The target is a bacterial LpdD-like chaperone-like domain-containing protein, and the sequence used here may be a single domain of it. The binder is a 117-residue nanobody (VHH). Its site takes in a long target loop and the end of a nearby helix, close to the target's C-terminus.

Target sequence: MTTGHNITGESHNEVRLHTITEKGDDFEIVAIVYELSADCLVILYGGTRPHIGAVGMGQVRPSLRDAEKGSASSSVFTYVGHKEDMVAKTLAEELTRKLGRNTVVVAGIHWDALSEKAVQTITALCKALTGKIVEQLSP

Starting nanobody: QVQLVESGGGLVQPGGSLRLSCAASRSLSDFFYMGWYRQAPGKERESVASHYPGYPPLYADSVKGRFTISRDNAKNTVYLQMNSLKPEDTAVYYCTTRRFGRLDFSWGQGTQVTVSS

Here is the predicted structure of the unmutated complex.
Amino acid sequence: MTTGHNITGESHNEVRLHTITEKGDDFEIVAIVYELSADCLVILYGGTRPHIGAVGMGQVRPSLRDAEKGSASSSVFTYVGHKEDMVAKTLAEELTRKLGRNTVVVAGIHWDALSEKAVQTITALCKALTGKIVEQLSP
Amino acid sequence: QVQLVESGGGLVQPGGSLRLSCAASRSLSDFFYMGWYRQAPGKERESVASHYPGYPPLYADSVKGRFTISRDNAKNTVYLQMNSLKPEDTAVYYCTTRRFGRLDFSWGQGTQVTVSS
Repeated sequence: MTTGHNITGESHNEVRLHTITEKGDDFEIVAIVYELSADCLVILYGGTRPHIGAVGMGQVRPSLRDAEKGSASSSVFTYVGHKEDMVAKTLAEELTRKLGRNTVVVAGIHWDALSEKAVQTITALCKALTGKIVEQLSP
Repeated sequence: QVQLVESGGGLVQPGGSLRLSCAASRSLSDFFYMGWYRQAPGKERESVASHYPGYPPLYADSVKGRFTISRDNAKNTVYLQMNSLKPEDTAVYYCTTRRFGRLDFSWGQGTQVTVSS
């Protein structure tokens, strides 16, 4: 289910909130997206209950040659959980590059006893959410 | 689509000044990146100046201290002030932009700058 608040798009000084969902197999991942003027905060969650596993931070990397290369740098603040670390970092970097906005991704994605195939499915859902977020926030 | 129209080029003597303008068909607040490139005869196009909203401008070493990128949001116009011009600055100058949420760039048609006695 996708819902949007403050859909006018008239001002970048307002906080706008979007909810975007991806489903696949038995898995559902939700992105709550806050537009913070020129910045973006994304909360990704899925699984038995919401939590915070990792925080990825993407920053626009100004470049003299941006017309030839889009660029972003990223960092991650890590709790426990290798997979959430890479999801949070990767999505923050990708969203930053595509949106042109500094983007923070807070990821809390957890299911017990995941198979390798299930992990691949969840990773694919996270990537699909990135595409929907870019589409939703494009001018 | 974004339309960019450059103006302000011309013939000028060494040591002179010119101000290039780039009028955009959209609000400058829509742009993540605005820049100036130039292409001299027989050479590859090269970046001259870049502006990312919220960050200091970036300049090619060959123009630092002589060129300044700026903007007027009310007129949807980006400028390149070029001072202390040298024959080596002779080129077609292009304005380019990238919108938030997009990876593709828009380019103007270019304006000729010729620095010659």

Nothing here is measured in a lab: every structure and every outcome is a computed prediction. Residues are numbered sequentially along each chain, without an antibody numbering scheme. Each step mutates the best design so far, called the baseline, and is compared with it.

At the start, the nanobody's CDR2 and neighbouring framework lie along the target loop at Val60 to Leu64. CDR3 meets the target's Arg97 to Arg101, and CDR1 touches its Asp66 and Gly100.

The first step mutates Phe32 to Tyr in CDR1, where the phenyl ring rests on the target's Gly100. Predicted affinity falls sharply, and the mutation is dropped. The variant has no reliable binding pose. Tyrosine adds only a hydroxyl, so this spot may lack the room or the hydrogen-bond partner for one.

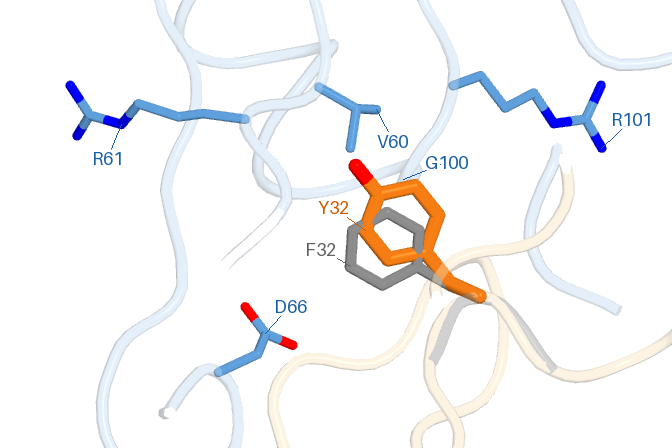
Phe32 to Tyr, overlaid on the baseline pose near the target's Val60, Asp66 and Gly100, with the old side chain gray, the new one orange and target residues blue. Throughout, dashed lines are the polar contacts of just the one model drawn; the text goes by what most predictions agree on, which may be fewer bonds.

Step 2 changes the same Gly100 contact, this time by mutating Phe32 to Ile. The fall in predicted affinity is again large, and the baseline stands. No dependable pose emerges. With the starting CDR3, a shorter, branched side chain apparently cannot stand in for the ring.

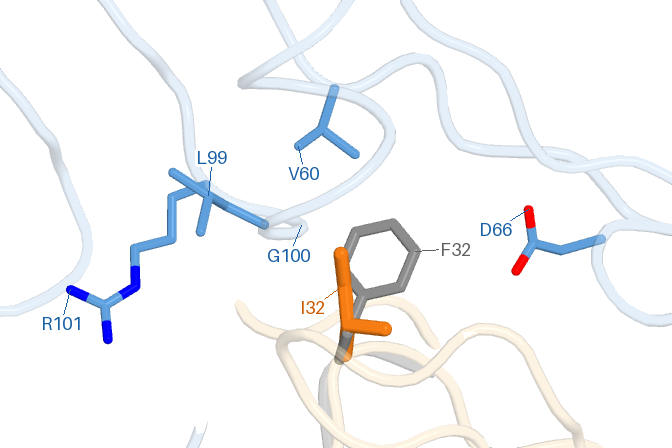
Phe32 to Ile, overlaid on the baseline pose near the target's Val60, Leu99 and Gly100.

Step 3 pairs Tyr33 to Leu in CDR1 with Tyr52 to Arg in CDR2. Tyr33 lies against the target's Asp66, while Tyr52 covers Pro62, Ser63 and Asp66 and hydrogen-bonds to Asp66 and the Ser63 backbone. Predicted affinity falls steeply, so neither is kept. The complex cannot be placed with confidence. Losing two rings probably strips much of the support from the target loop, though the blame cannot be divided.

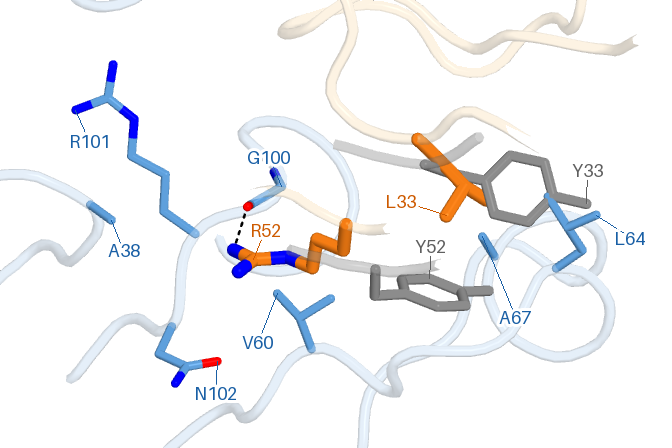
Tyr33 to Leu and Tyr52 to Arg, with the target's Val60, Leu64, Ala67 and Gly100.

Step 4 combines Tyr55 to Leu in CDR2 with Arg98 to Phe in CDR3. Tyr55 sits on the target's Val60 and Pro62. Arg98 forms a salt bridge with the target's Asp66 and a hydrogen bond to its Arg97 backbone. The pair is discarded after a large fall in predicted affinity. The pose becomes uncertain. Phenylalanine can make neither of arginine's polar bonds, which is a plausible cause, but the lost ring at 55 may matter too.

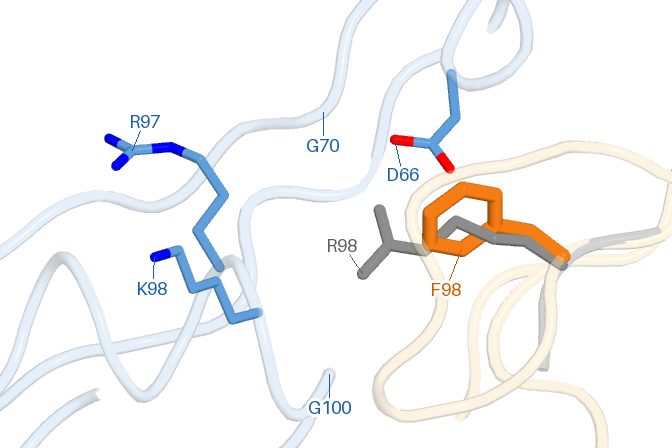
Arg98 to Phe, overlaid on the baseline pose near the target's Asp66, Arg97 and Lys98.

Step 5 mutates Arg102 to Val, at a CDR3 position that only grazes the target's Lys98. Predicted affinity falls a long way, and Arg102 stays. No trustworthy pose is found, which so light a contact does not explain. A β-branched residue might disturb the shape of CDR3.

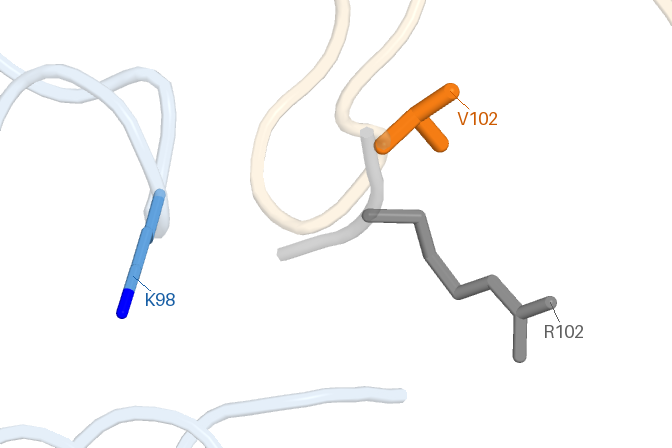
Arg102 to Val, beside the target's Lys98.

Step 6 makes two CDR3 mutations, Phe100 to Tyr and Phe105 to Leu. Phe100 rests on the target's Gly100 and Arg101, and Phe105 on its Asp66 and Ala67. Predicted affinity rises, and both enter the baseline. Tyr100 now lies against the target's Leu99 and Pro139, Leu105 just brushes Ala67, and the nanobody's Ser50 loses its hydrogen bond to the Leu64 backbone. CDR3 may be settling more comfortably toward the target's C-terminus, but neither mutation can be credited alone.

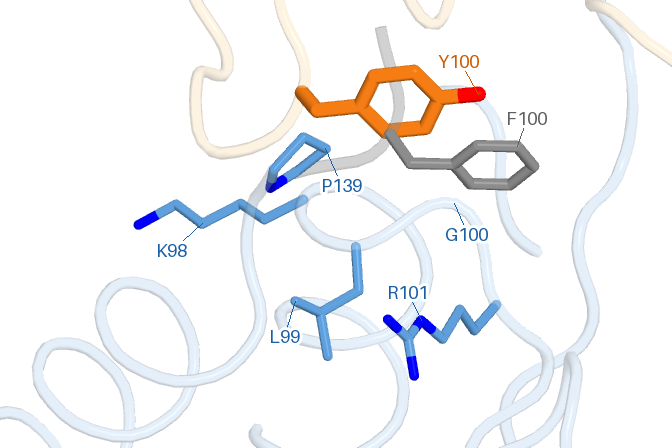
Phe100 to Tyr, with the target's Leu99, Gly100, Arg101 and Pro139.

Step 7 returns to Phe32 to Ile, on a baseline where Phe32 touches the target's Val60 and Gly100. This time predicted affinity rises, and Ile32 is carried forward. It nestles against the target's Lys98, Leu99 and Gly100. The nanobody's Tyr100 also gains contact with Val134 and hydrogen bonds to the Val134 and Leu137 backbones. Only the two CDR3 mutations separate this design from the one in step 2, so what fits at 32 appears to depend on CDR3. A mutation rejected on one baseline can be worth retrying on another.

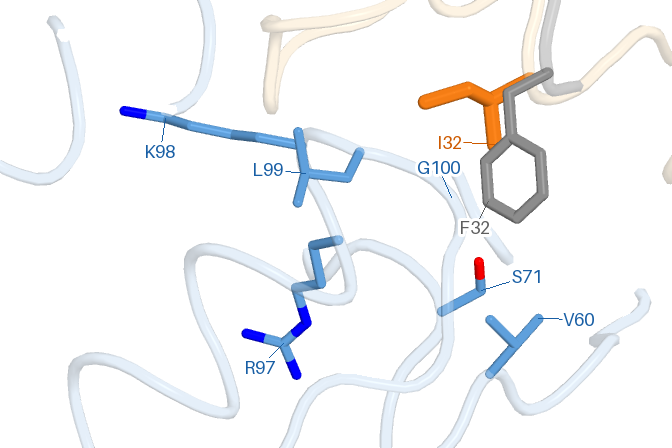
Phe32 to Ile, with the target's Val60, Lys98, Leu99 and Gly100.

Step 8 joins Tyr59 to Trp in CDR2 with Gly101 to Asn in CDR3. Tyr59 is in marginal contact with the target's Leu64, and Gly101 makes a backbone-to-backbone hydrogen bond with its Lys98. With a rise in predicted affinity, the pair becomes part of the baseline.

Trp59 remains at the margin. Asn101 hydrogen-bonds to the target's Glu35 and Arg101 and to its Leu99 and Leu137 backbones, and it fits against both leucines. Elsewhere, the nanobody's Arg98 gains a bond to the target's Lys98 backbone, Tyr52 trades Asp66 and Ser71 for Val60, and Tyr55 stops pressing on Val60. An amide can both donate and accept hydrogen bonds, which suits a spot with an acid and a base. That makes Asn101 the likelier contributor, though it is not tested apart from Trp59.

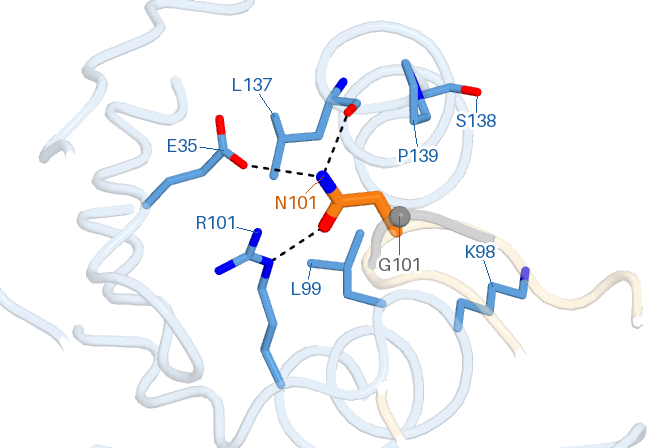
Gly101 to Asn, with the old nanobody overlaid on the new pose, among the target's Glu35, Leu99, Arg101 and Leu137.

Step 9 mutates Tyr55 to His, where the tyrosine ring lies on the target's Pro62. Predicted affinity holds about level, and the baseline keeps Tyr55. Histidine makes the same Pro62 contact, suggesting that either flat ring can serve against the proline.

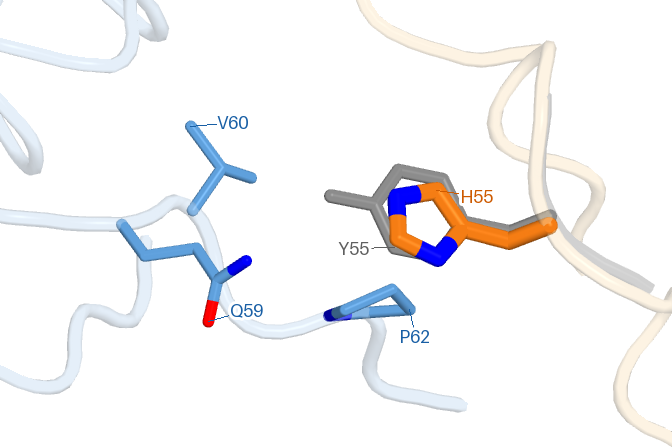
Tyr55 to His, with the target's Gln59, Val60 and Pro62.

In step 10 the mutation is Pro53 to Ser, at a CDR2 position with no lasting contact with the target. Predicted affinity rises, and Ser53 is adopted. The serine makes no consistent contact either, although the nanobody's Leu103 now reaches the target's Glu68. The contacts say little about the cause. Removing proline's backbone constraint may let CDR2 sit better.

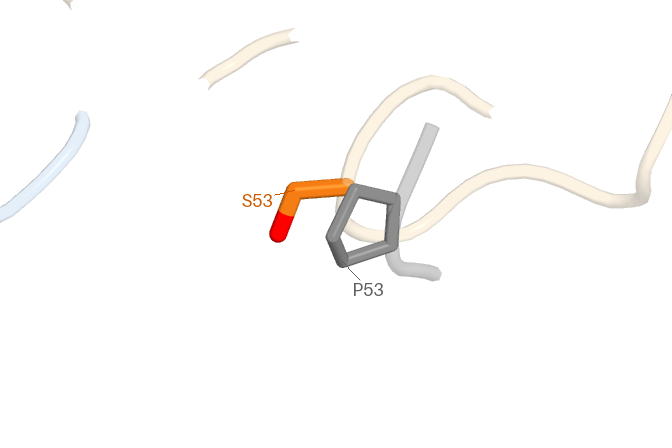
Pro53 to Ser, with no target residue near enough to be drawn.

Step 11 mutates Asn101 to Gln. The asparagine bonds to the target's Glu35 and Arg101, to its Leu99 and Leu137 backbones and, through its own backbone, to Ser138. Predicted affinity falls heavily, so Asn101 remains. The pose shifts, and glutamine lies against the target's Val134 and Ser138, bonding to Ser138 and the Lys98 backbone. The links to Glu35 and Arg101 are gone, and CDR2 loses contacts with Val60 and Ser63. One extra methylene probably carries the amide past its partners.

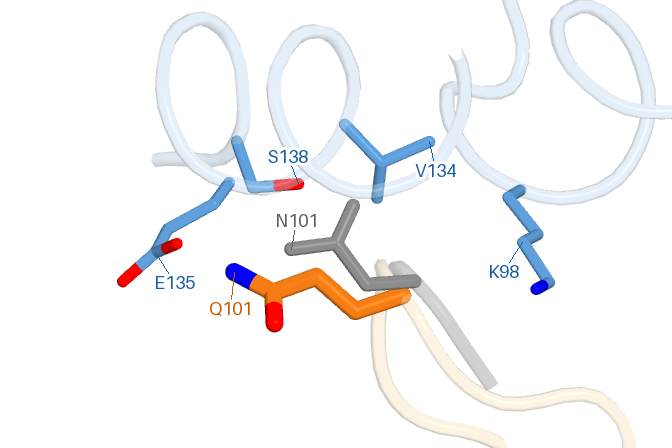
Asn101 to Gln, with the old nanobody overlaid on the new pose, near the target's Lys98, Val134 and Ser138.

Step 12 couples Arg99 to Trp with Asn101 to Ile, both in CDR3. Arg99 skims the target's Pro139, and Asn101 holds the hydrogen-bond network just described. A large fall in predicted affinity rules the pair out. There is no credible pose to inspect. Isoleucine has no polar group to offer Glu35 or the target's Arg101, and the bulky tryptophan may add trouble of its own.

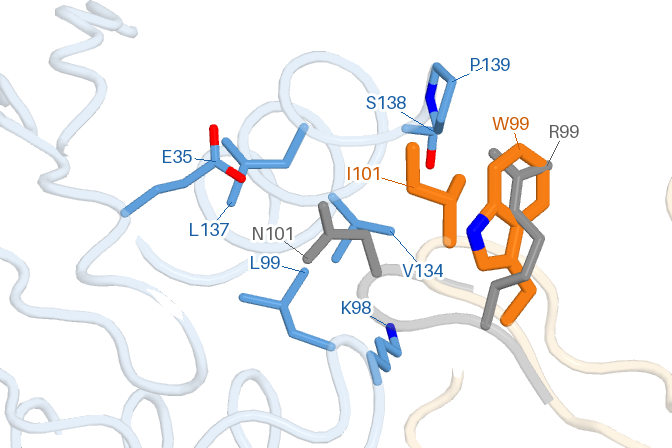
Arg99 to Trp and Asn101 to Ile, overlaid on the baseline pose near the target's Glu35, Leu99, Leu137 and Pro139.

Step 13 mutates Tyr100 to Asn. In the current baseline this ring sits against the target's His12, Ala38, Gly100 and Arg101. Predicted affinity falls markedly, and the tyrosine is retained. Asn100 finds no stable contact. The nanobody's Tyr55 and Arg98 lose hydrogen bonds to the target's Val60 and Lys98 backbones, and Asn101 no longer presses on its Leu99. A small amide seems unable to fill the ring's place or steady its neighbours.

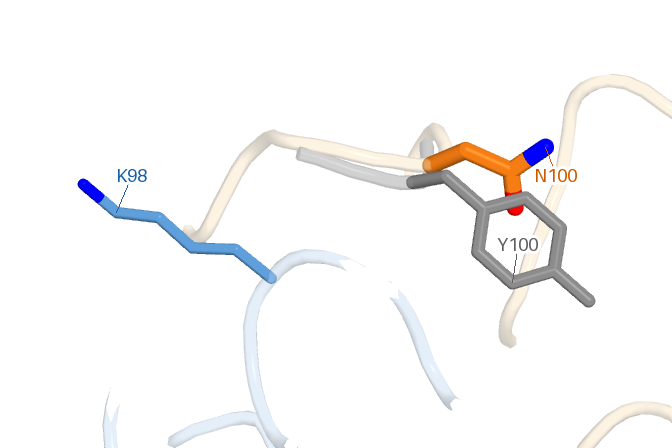
Tyr100 to Asn, with the old nanobody overlaid on the new pose, beside the target's Lys98.

Step 14 mutates Tyr100 to Trp, changing the same contacts with the target's His12, Ala38, Gly100 and Arg101. Here too the fall in predicted affinity is large, and the baseline is unchanged. Tryptophan lies on the target's Leu99, Gly100 and Pro139, away from His12 and Ala38. Tyr55 and Arg98 lose the same two hydrogen bonds, and Tyr52 leaves Val60. The double ring is probably too big for the tyrosine's niche, so size appears to matter in both directions.

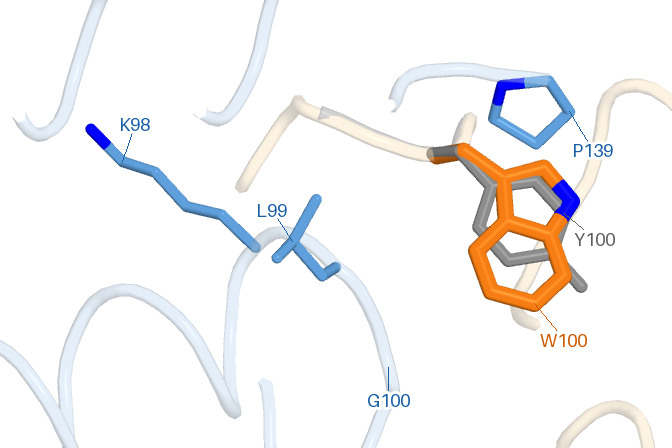
Tyr100 to Trp, with the old nanobody overlaid on the new pose, near the target's Leu99, Gly100 and Pro139.

Step 15 brings together Tyr52 to Gly in CDR2 and Leu103 to Pro in CDR3. Tyr52 covers the target's Val60, Pro62 and Ser63, and Leu103 leans on its Glu68 and Lys98. Predicted affinity falls far below the baseline, and both are rejected. No binding mode is predicted with confidence. Glycine removes a whole ring and proline restricts the CDR3 backbone, so either could be responsible.

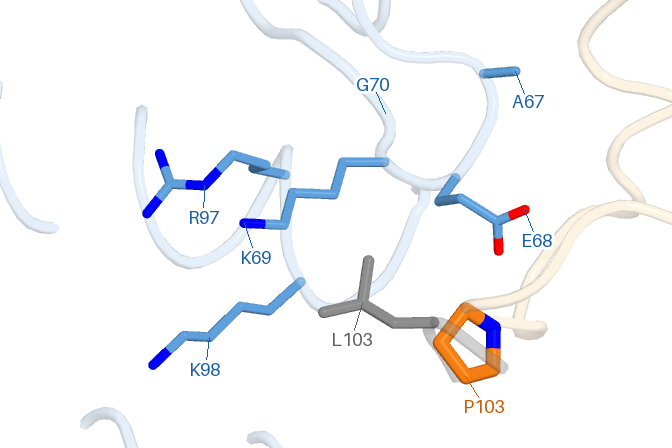
Leu103 to Pro, with the target's Ala67, Glu68, Arg97 and Lys98.

Step 16 mutates Tyr33 to Phe in CDR1, where the ring now touches the target's Ala67. Predicted affinity falls, and Tyr33 is kept. Phenylalanine preserves the Ala67 contact, but the nanobody's Ser50 loses its bond to the Ser63 backbone and Leu103 slips off Glu68. The hydroxyl has no evident hydrogen bond to the target, so it may help indirectly by positioning nearby residues.

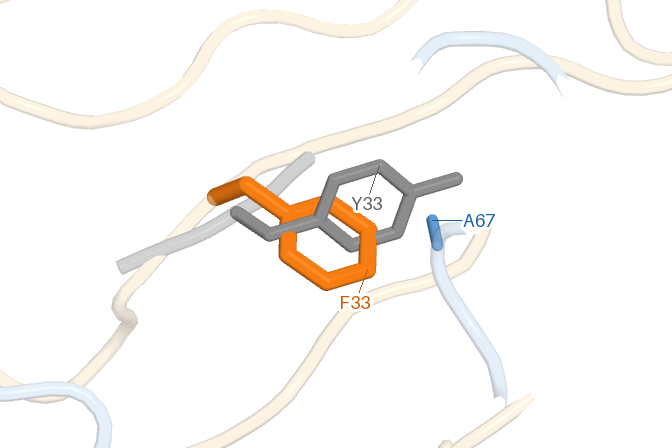
Tyr33 to Phe, beside the target's Ala67.

The best design overall is the one from step 10. It carries Phe32 to Ile, Pro53 to Ser, Tyr59 to Trp, Phe100 to Tyr, Gly101 to Asn and Phe105 to Leu. Its predicted affinity is far above that of the starting nanobody, and its interface is modelled with confidence.

Final nanobody: QVQLVESGGGLVQPGGSLRLSCAASRSLSDFIYMGWYRQAPGKERESVASHYSGYPPLWADSVKGRFTISRDNAKNTVYLQMNSLKPEDTAVYYCTTRRYNRLDLSWGQGTQVTVSS

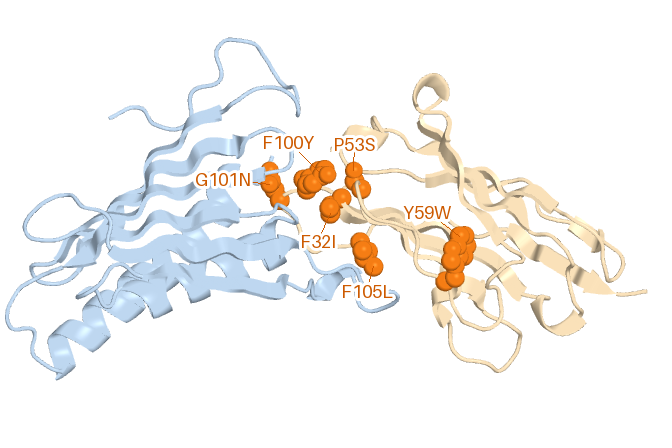
The whole final complex, with the target pale blue, the nanobody pale orange and the side chains that differ from the start shown as orange spheres.

The predictions favor a binder that holds two parts of this target. Along the target's Val60 to Leu64, they favor rings at nanobody positions 52 and 55, where histidine does about as well as tyrosine at 55. Ser47, Ser50 and Leu58 complete that contact, with the serines bonding to the target backbone. Behind them, serine is preferred to proline at 53.

Around the end of the target helix, they favor a tyrosine-sized ring at nanobody position 100 and a short amide at 101 that reaches the target's Glu35 and Arg101. The nanobody's Arg98 bonds to exposed backbone there, and Ile32 suits the target's Gly100 once Tyr100 and Leu105 are present. Between the two parts, Tyr33, Leu103 and Leu105 cover the target's Ala67 and Glu68.

The predictions argue against asparagine or tryptophan at 100, glutamine at 101, valine at 102, phenylalanine at 33 and, on the starting design at least, tyrosine at 32. Replacing Tyr52, Arg98 or Leu103 also looks risky, though each is changed only alongside another mutation.